The target was an acyl-CoA thioesterase from a gammaproteobacterium, a type of enzyme that hydrolyses acyl-CoA thioesters.

Target sequence: MQGRYVHQELVRFTHTDPAGYVFFPRFFEMFQAAVEDWFSNCLGIPYAQRILTTRTGFPTAHIECDFLRPCRLGDVIGFELVLEAVGRTSYRLRFDGRVDGELRLRATLVIVSIDMQQGRPQPFAPDLRERMEAYLRVCQEGNPE

Starting 75-residue minibinder: SVKARLRPGDKEVTIPVGNITLTAVADADDDDDDAFVDVDVEPLSDDPDFPEFRLVLHFGRGFSLQDLELMLRFS

Co-folded model of the target and the binder:
Amino acid sequence: MQGRYVHQELVRFTHTDPAGYVFFPRFFEMFQAAVEDWFSNCLGIPYAQRILTTRTGFPTAHIECDFLRPCRLGDVIGFELVLEAVGRTSYRLRFDGRVDGELRLRATLVIVSIDMQQGRPQPFAPDLRERMEAYLRVCQEGNPE
Amino acid sequence: SVKARLRPGDKEVTIPVGNITLTAVADADDDDDDAFVDVDVEPLSDDPDFPEFRLVLHFGRGFSLQDLELMLRFS
């Protein structure tokens, strides 16, 4: 993957309130889907298999989300994923959500790697860390296309 | 902007942001002192037709997004 990863989400009826706009907590479900697809399709680490075989959790410790314009039923949201930092046990990931090129929302999540048996932060597995660091360099090298 | 901390068993918190009212409810029964979420809401514009806002959530251990119910109302 040469550029930043973009995850597309079609806004479906189940995402919307009676006015036809996305009910904002549904965006958090879309962020999770985007992260899972990013692991599998961009980092080359199948998310479900990794979770189930290593008993690793990736809870969100912090969310900052700017809701700038609404998204509506039938919109296709392009979420551009920008990895901003990779720490020992956590990473910071920004989501720029655009419809037809217009920024509708921007979120920054801090996600922590957890040992599910102990419930404690743990370092990333070496292959995951290597893949995240490679993607971090992609994010730092150029402007979004 | 408004800052609030919710713990399991707390009453709901209502945060008005322009024409929008955000309601947050903690739906967990653990009494762990470290189980909390800090909620901050900041208006980003004063346009009454389309209020822009920033939501900030910070979770203590033992409390996650699944424990939090968020509601939005337009006025």

The site on the target comprised a strand from Ala61 to Phe67, the loop after it, and a helical patch bearing Phe24 and Phe28. The binder paired its fifth strand with that target strand through backbone hydrogen bonds. All structures and effects on binding described here were computed, not measured.

The first design changed binder Arg54 to Glu, Leu55 to Ile and Leu72 to Lys, and came out behind the start in the prediction. Arg54 had formed salt bridges with target Glu64 and Asp66, whereas Glu put negative charge beside them. Ile55 kept its backbone bond to target Cys65 but lost touch with Phe28, and Lys72 traded target Phe24 for Phe23 and a salt bridge to Asp17. Charge repulsion was a plausible cause, though no swap was tested alone.

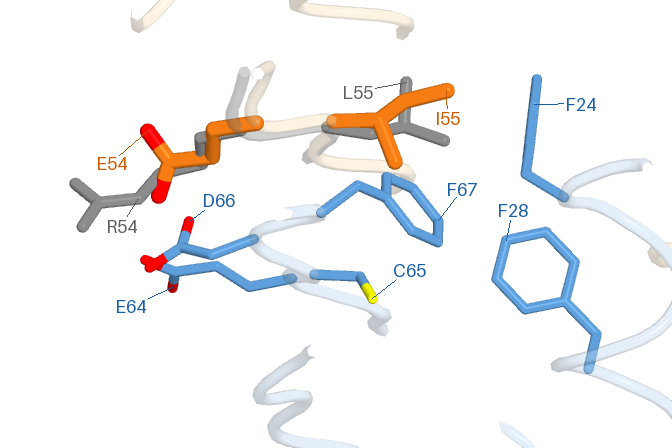
Arg54 to Glu and Leu55 to Ile near target Phe24, Phe28, Glu64 and Asp66, with old side chains gray, new ones orange and target residues blue. These views use one predicted model apiece and draw its polar contacts as dashes; a bond that most other predictions lack is treated as absent in the text.

Swapping Leu22 to Glu made the modelled interaction much weaker, leaving no reliable pose. Leu22, in the binder's third strand, had only grazed target Phe24. A charge may have suited neither that aromatic neighbour nor the binder's own packing.

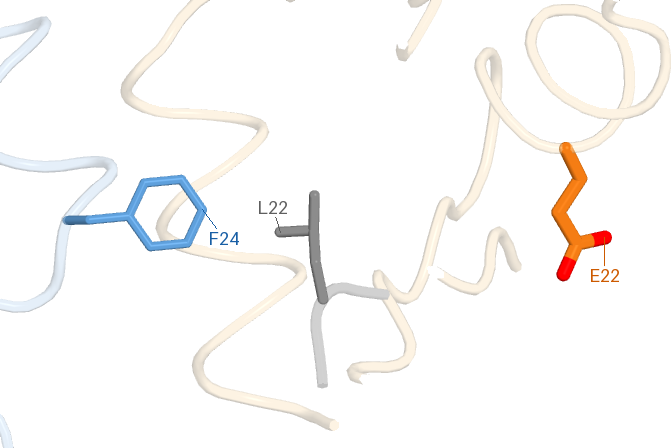
Leu22 to Glu, overlaid on the earlier pose, beside target Phe24.

With Leu55 to Arg, the design fell far behind in the prediction and could not be placed with confidence. Leucine had nestled against target Phe24, Phe28 and Phe67, where a charged group would probably lose its water without finding a compensating partner.

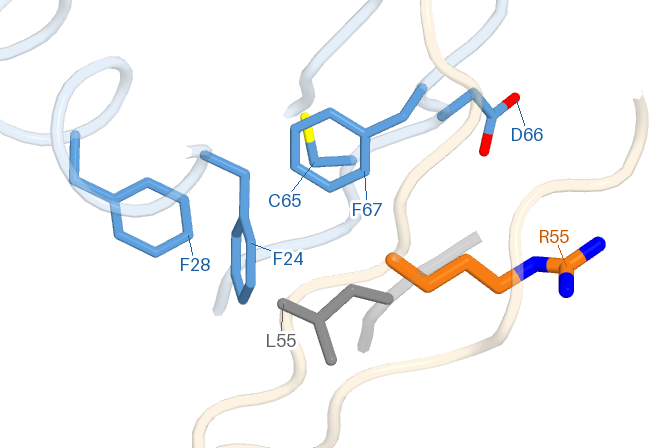
Leu55 to Arg, overlaid on the earlier pose, among target Phe24, Phe28 and Phe67.

Changing Glu52 to Trp weakened the modelled interaction. This binder loop residue had rested against target Leu68, and the indole reached Arg69 as well. The added contact brought no benefit, perhaps because the large ring was awkward to accommodate.

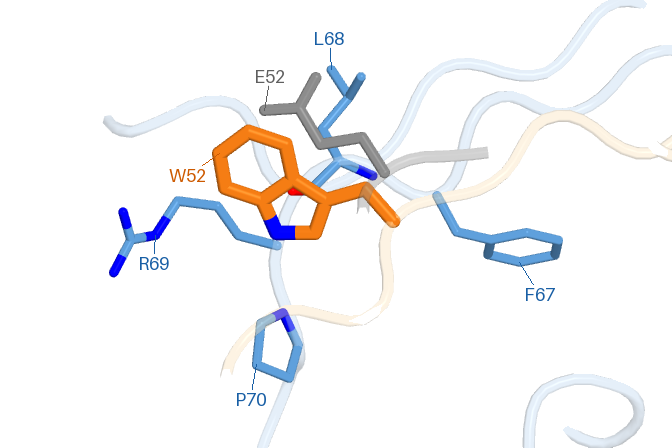
Glu52 to Trp beside target Leu68 and Arg69.

The next design, His58 to Tyr, came out far behind in the prediction. From the pairing strand, histidine had only brushed target Ala61 and His62, yet with tyrosine no dependable pose emerged. Such light contacts did not explain so large a loss.

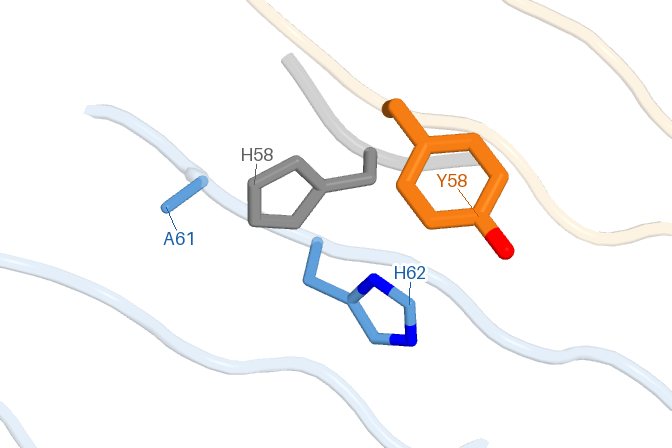
His58 to Tyr beside target Ala61 and His62.

Glu52 to Met left the modelled interaction about the same, and the start remained the running best. Methionine lay against target Leu68 as glutamate had, suggesting that the charge was dispensable. Elsewhere, binder Ile20 met target Phe23 and Phe24, while binder Leu70 and Leu72 left Phe24.

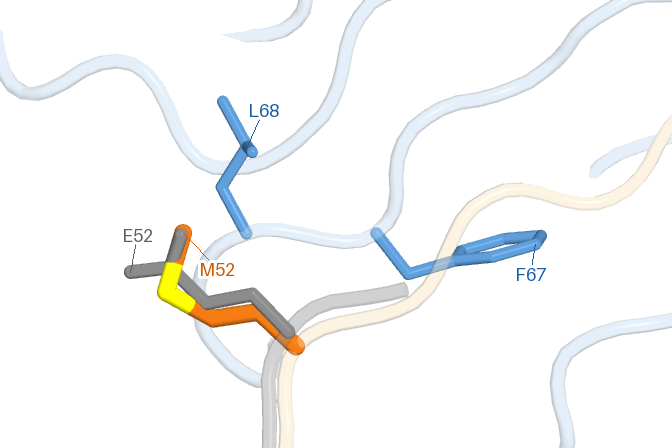
Glu52 to Met beside target Phe67 and Leu68.

Combining Phe50 to Met, Arg54 to His and His58 to Leu gave a much weaker modelled interaction and no trustworthy pose. The swaps removed the ring lying against target Pro70, the arginine bridging Glu64 and Asp66, and the polar group near His62. Histidine, shorter and mostly neutral, was an unlikely substitute for arginine, but the blame could not be apportioned.

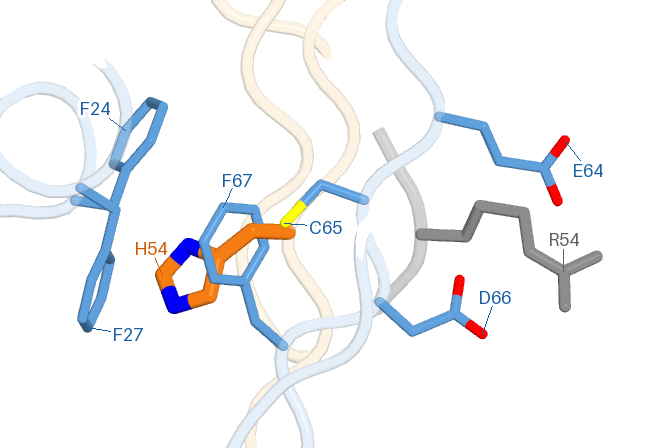
Arg54 to His, overlaid on the earlier pose, near target Glu64 and Asp66.

When Leu57 was changed to Lys, the design dropped far behind in the prediction, its placement uncertain. Leu57 had hydrogen-bonded to target Ile63 through the backbone while its side chain touched Ile63 and Phe28. As at position 55, a charge in nonpolar surroundings was the likely problem.

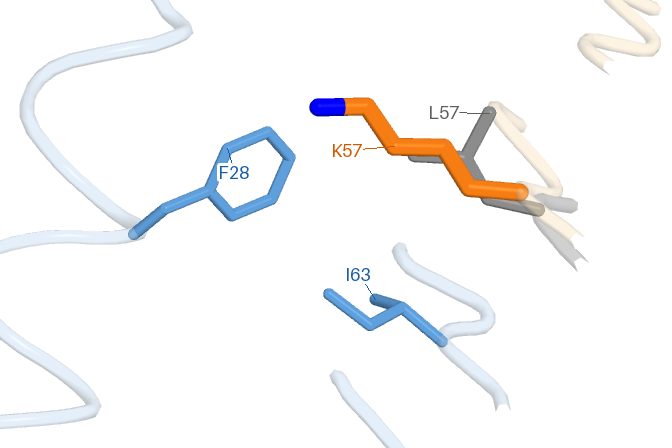
Leu57 to Lys near target Phe28 and Ile63.

Asp49 to Val strengthened the modelled interaction, and this design became the running best. Neither side chain at this loop position made lasting contact with the target, so contacts offered no explanation. The swap may have influenced the loop leading into the pairing strand.

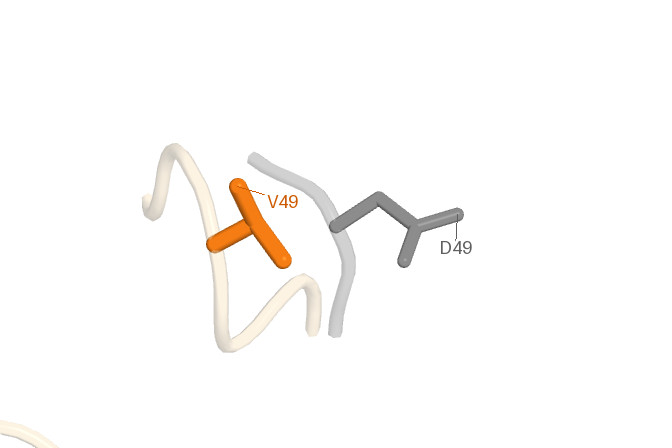
Asp49 to Val, with no target residue close enough to draw.

On this new background, Leu44 to Phe came out far behind in the prediction. The binder loop residue kept its contact with target Asp66 and added Leu68, but binder Arg54 lost its salt bridge to target Glu64. The larger ring may have disturbed the neighbouring arginine.

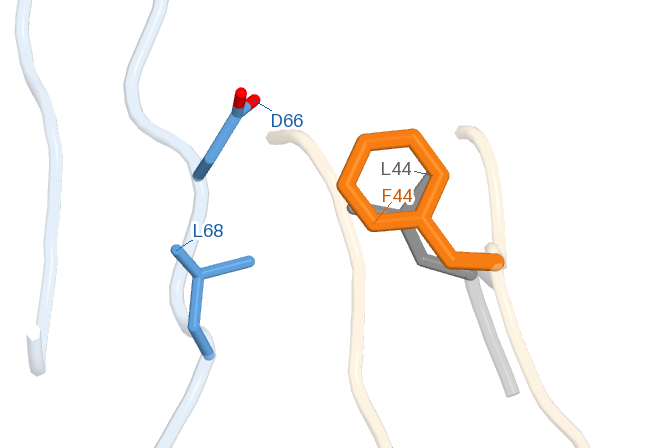
Leu44 to Phe beside target Asp66 and Leu68.

A design carrying His58 to Asn, Phe59 to Tyr and Leu70 to Met had a much weaker modelled interaction. Asn58 gained a hydrogen bond to target His62, and Tyr59 preserved the backbone bond and packing with Ala61. However, Met70 no longer held target Phe24, and binder Leu65 lost Phe28. Poorer coverage of these rings may have outweighed the new bond, though the swaps were not separated.

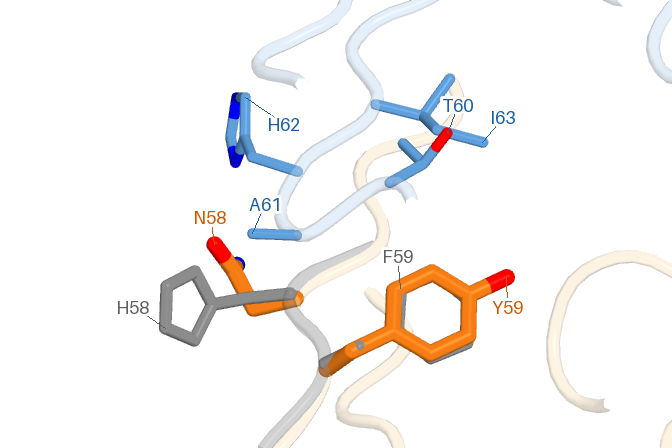
Phe59 to Tyr and His58 to Asn along target Thr60 to Ile63.

Phe50 to Leu, Leu55 to Asp and Val56 to Met together fell far behind in the prediction, without a credible pose. The original residues had touched target Pro70, the Phe24 and Phe28 pair, and Glu64, respectively. Aspartate among aromatic rings was the chief suspect, given the result with Arg55, although the other swaps could have contributed.

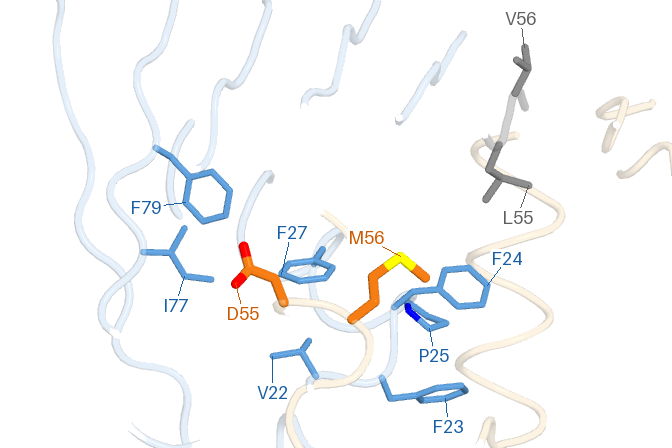
Leu55 to Asp and Val56 to Met, overlaid on the earlier pose, with target Phe23, Phe24 and Phe27 among the residues drawn.

Swapping Asn19 to Arg greatly weakened the modelled interaction and left the pose unresolved. This binder loop residue had made no persistent contact with the target, so the contacts could not account for the loss.

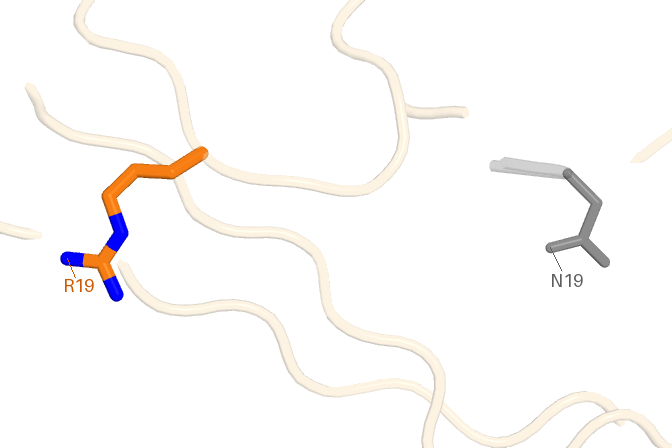
Asn19 to Arg, overlaid on the earlier pose, with no target residue close enough to draw.

Val56 to Trp came out behind in the prediction. Valine had leaned on target Glu64, whereas tryptophan lay against His62, to which binder Leu57 gained a backbone hydrogen bond. A bulky ring seemed less suited than a compact, beta-branched residue to this polar face of the paired strands.

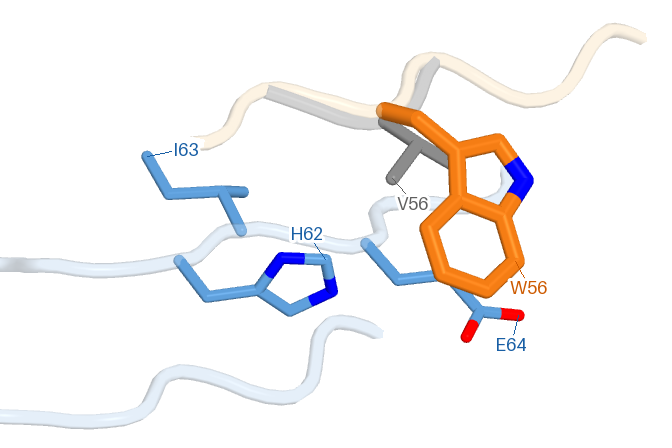
Val56 to Trp beside target His62, Ile63 and Glu64.

With Pro51 to Leu, Phe59 to Ile and Leu65 to Ile, the modelled interaction became much weaker and no convincing pose remained. Pro51 had skimmed target Phe67, Phe59 had bonded to and covered Ala61, and Leu65 had touched Phe28 and Ile63. All the replacements were nonpolar, so altered shape or loop geometry was a reasonable, unconfirmed explanation.

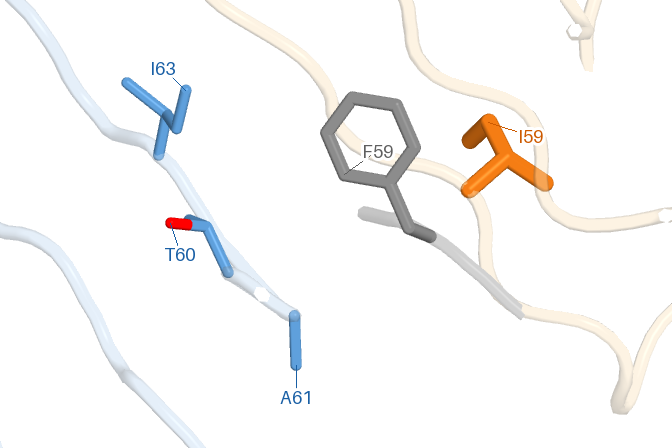
Phe59 to Ile, overlaid on the earlier pose, near target Thr60, Ala61 and Ile63.

Gly9 to Glu, Pro16 to Arg and Val56 to Thr came out ahead in the prediction, and all were carried into the new running best. Positions 9 and 16 had no stable target contact before or after. Thr56 only lightly touched target His62, Ile63 and Glu64. Meanwhile, binder His58 gained a hydrogen bond to target His62, binder Phe50 reached Leu68, and binder Phe53 lost Phe24. Threonine's valine-like shape and added hydroxyl may have suited this polar face, but no single swap could be credited.

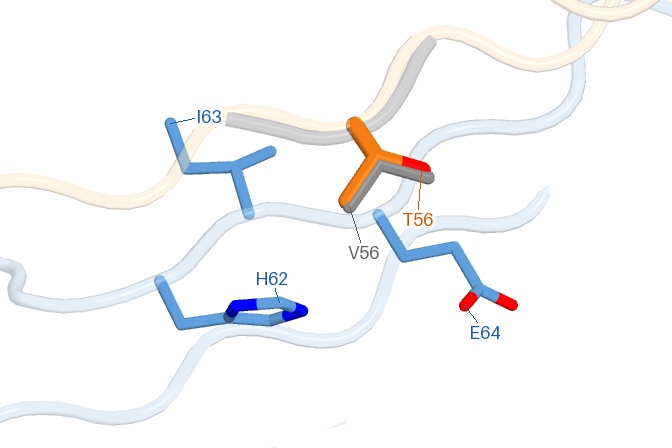
Val56 to Thr beside target His62, Ile63 and Glu64.

Val39 to Ile made no appreciable difference to the modelled interaction and was not kept. This conservative swap in the binder's fourth strand made no regular target contact, although binder Leu55 regained a contact with target Phe67.

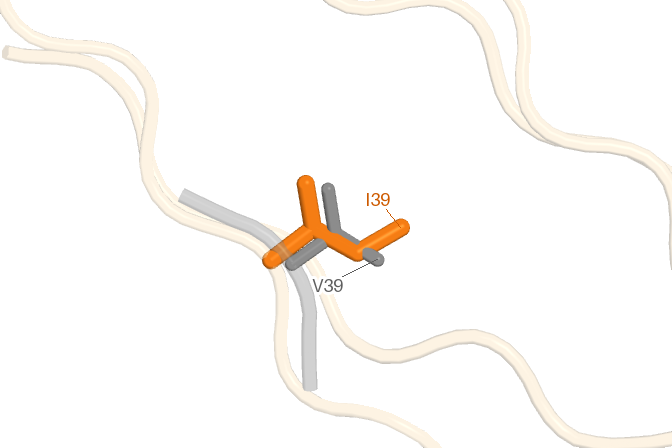
Val39 to Ile, with no target residue close enough to draw.

The best design overall thus carried Gly9 to Glu, Pro16 to Arg, Asp49 to Val and Val56 to Thr. It came out far ahead of the start in the prediction, with a confidently modelled interface.

Final sequence: SVKARLRPEDKEVTIRVGNITLTAVADADDDDDDAFVDVDVEPLSDDPVFPEFRLTLHFGRGFSLQDLELMLRFS

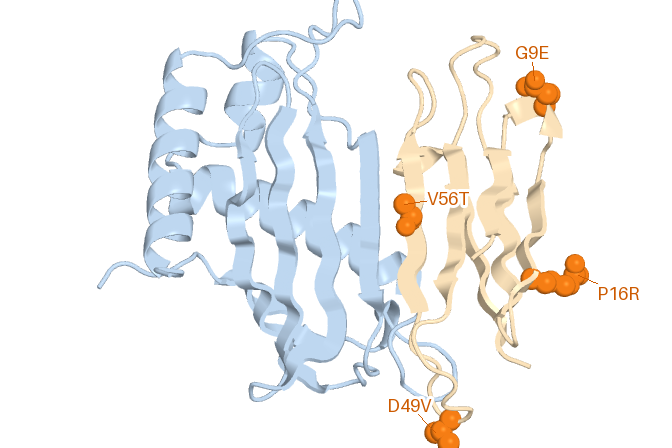
The final complex, with the target pale blue, the binder pale orange and side chains differing from the start as orange spheres.

For this target, the predictions favored a binder strand whose Phe53, Leu55, Leu57 and Phe59 made backbone hydrogen bonds with target Phe67, Cys65, Ile63 and Ala61, respectively. On one face, they favored nonpolar side chains against target Phe24, Phe28 and Ile63, supplied by binder Leu55 and Leu57 with support from Leu22, Leu65, Leu70 and Leu72. On the other, they favored binder Arg54 against the acidic target pair Glu64 and Asp66, a compact residue at 56, and His58 beside target His62. Binder Phe50 covered the target loop from Leu68 to Pro70, and binder position 52 accepted either Glu or Met.

The predictions disfavored charges at binder positions 22, 55 and 57, probably acid at 54, and larger aromatic rings at 44, 52, 56 and 58, even where these made new contacts. Binder loops without direct contact also mattered to predicted binding, which favored valine over aspartate at 49 and asparagine over arginine at 19.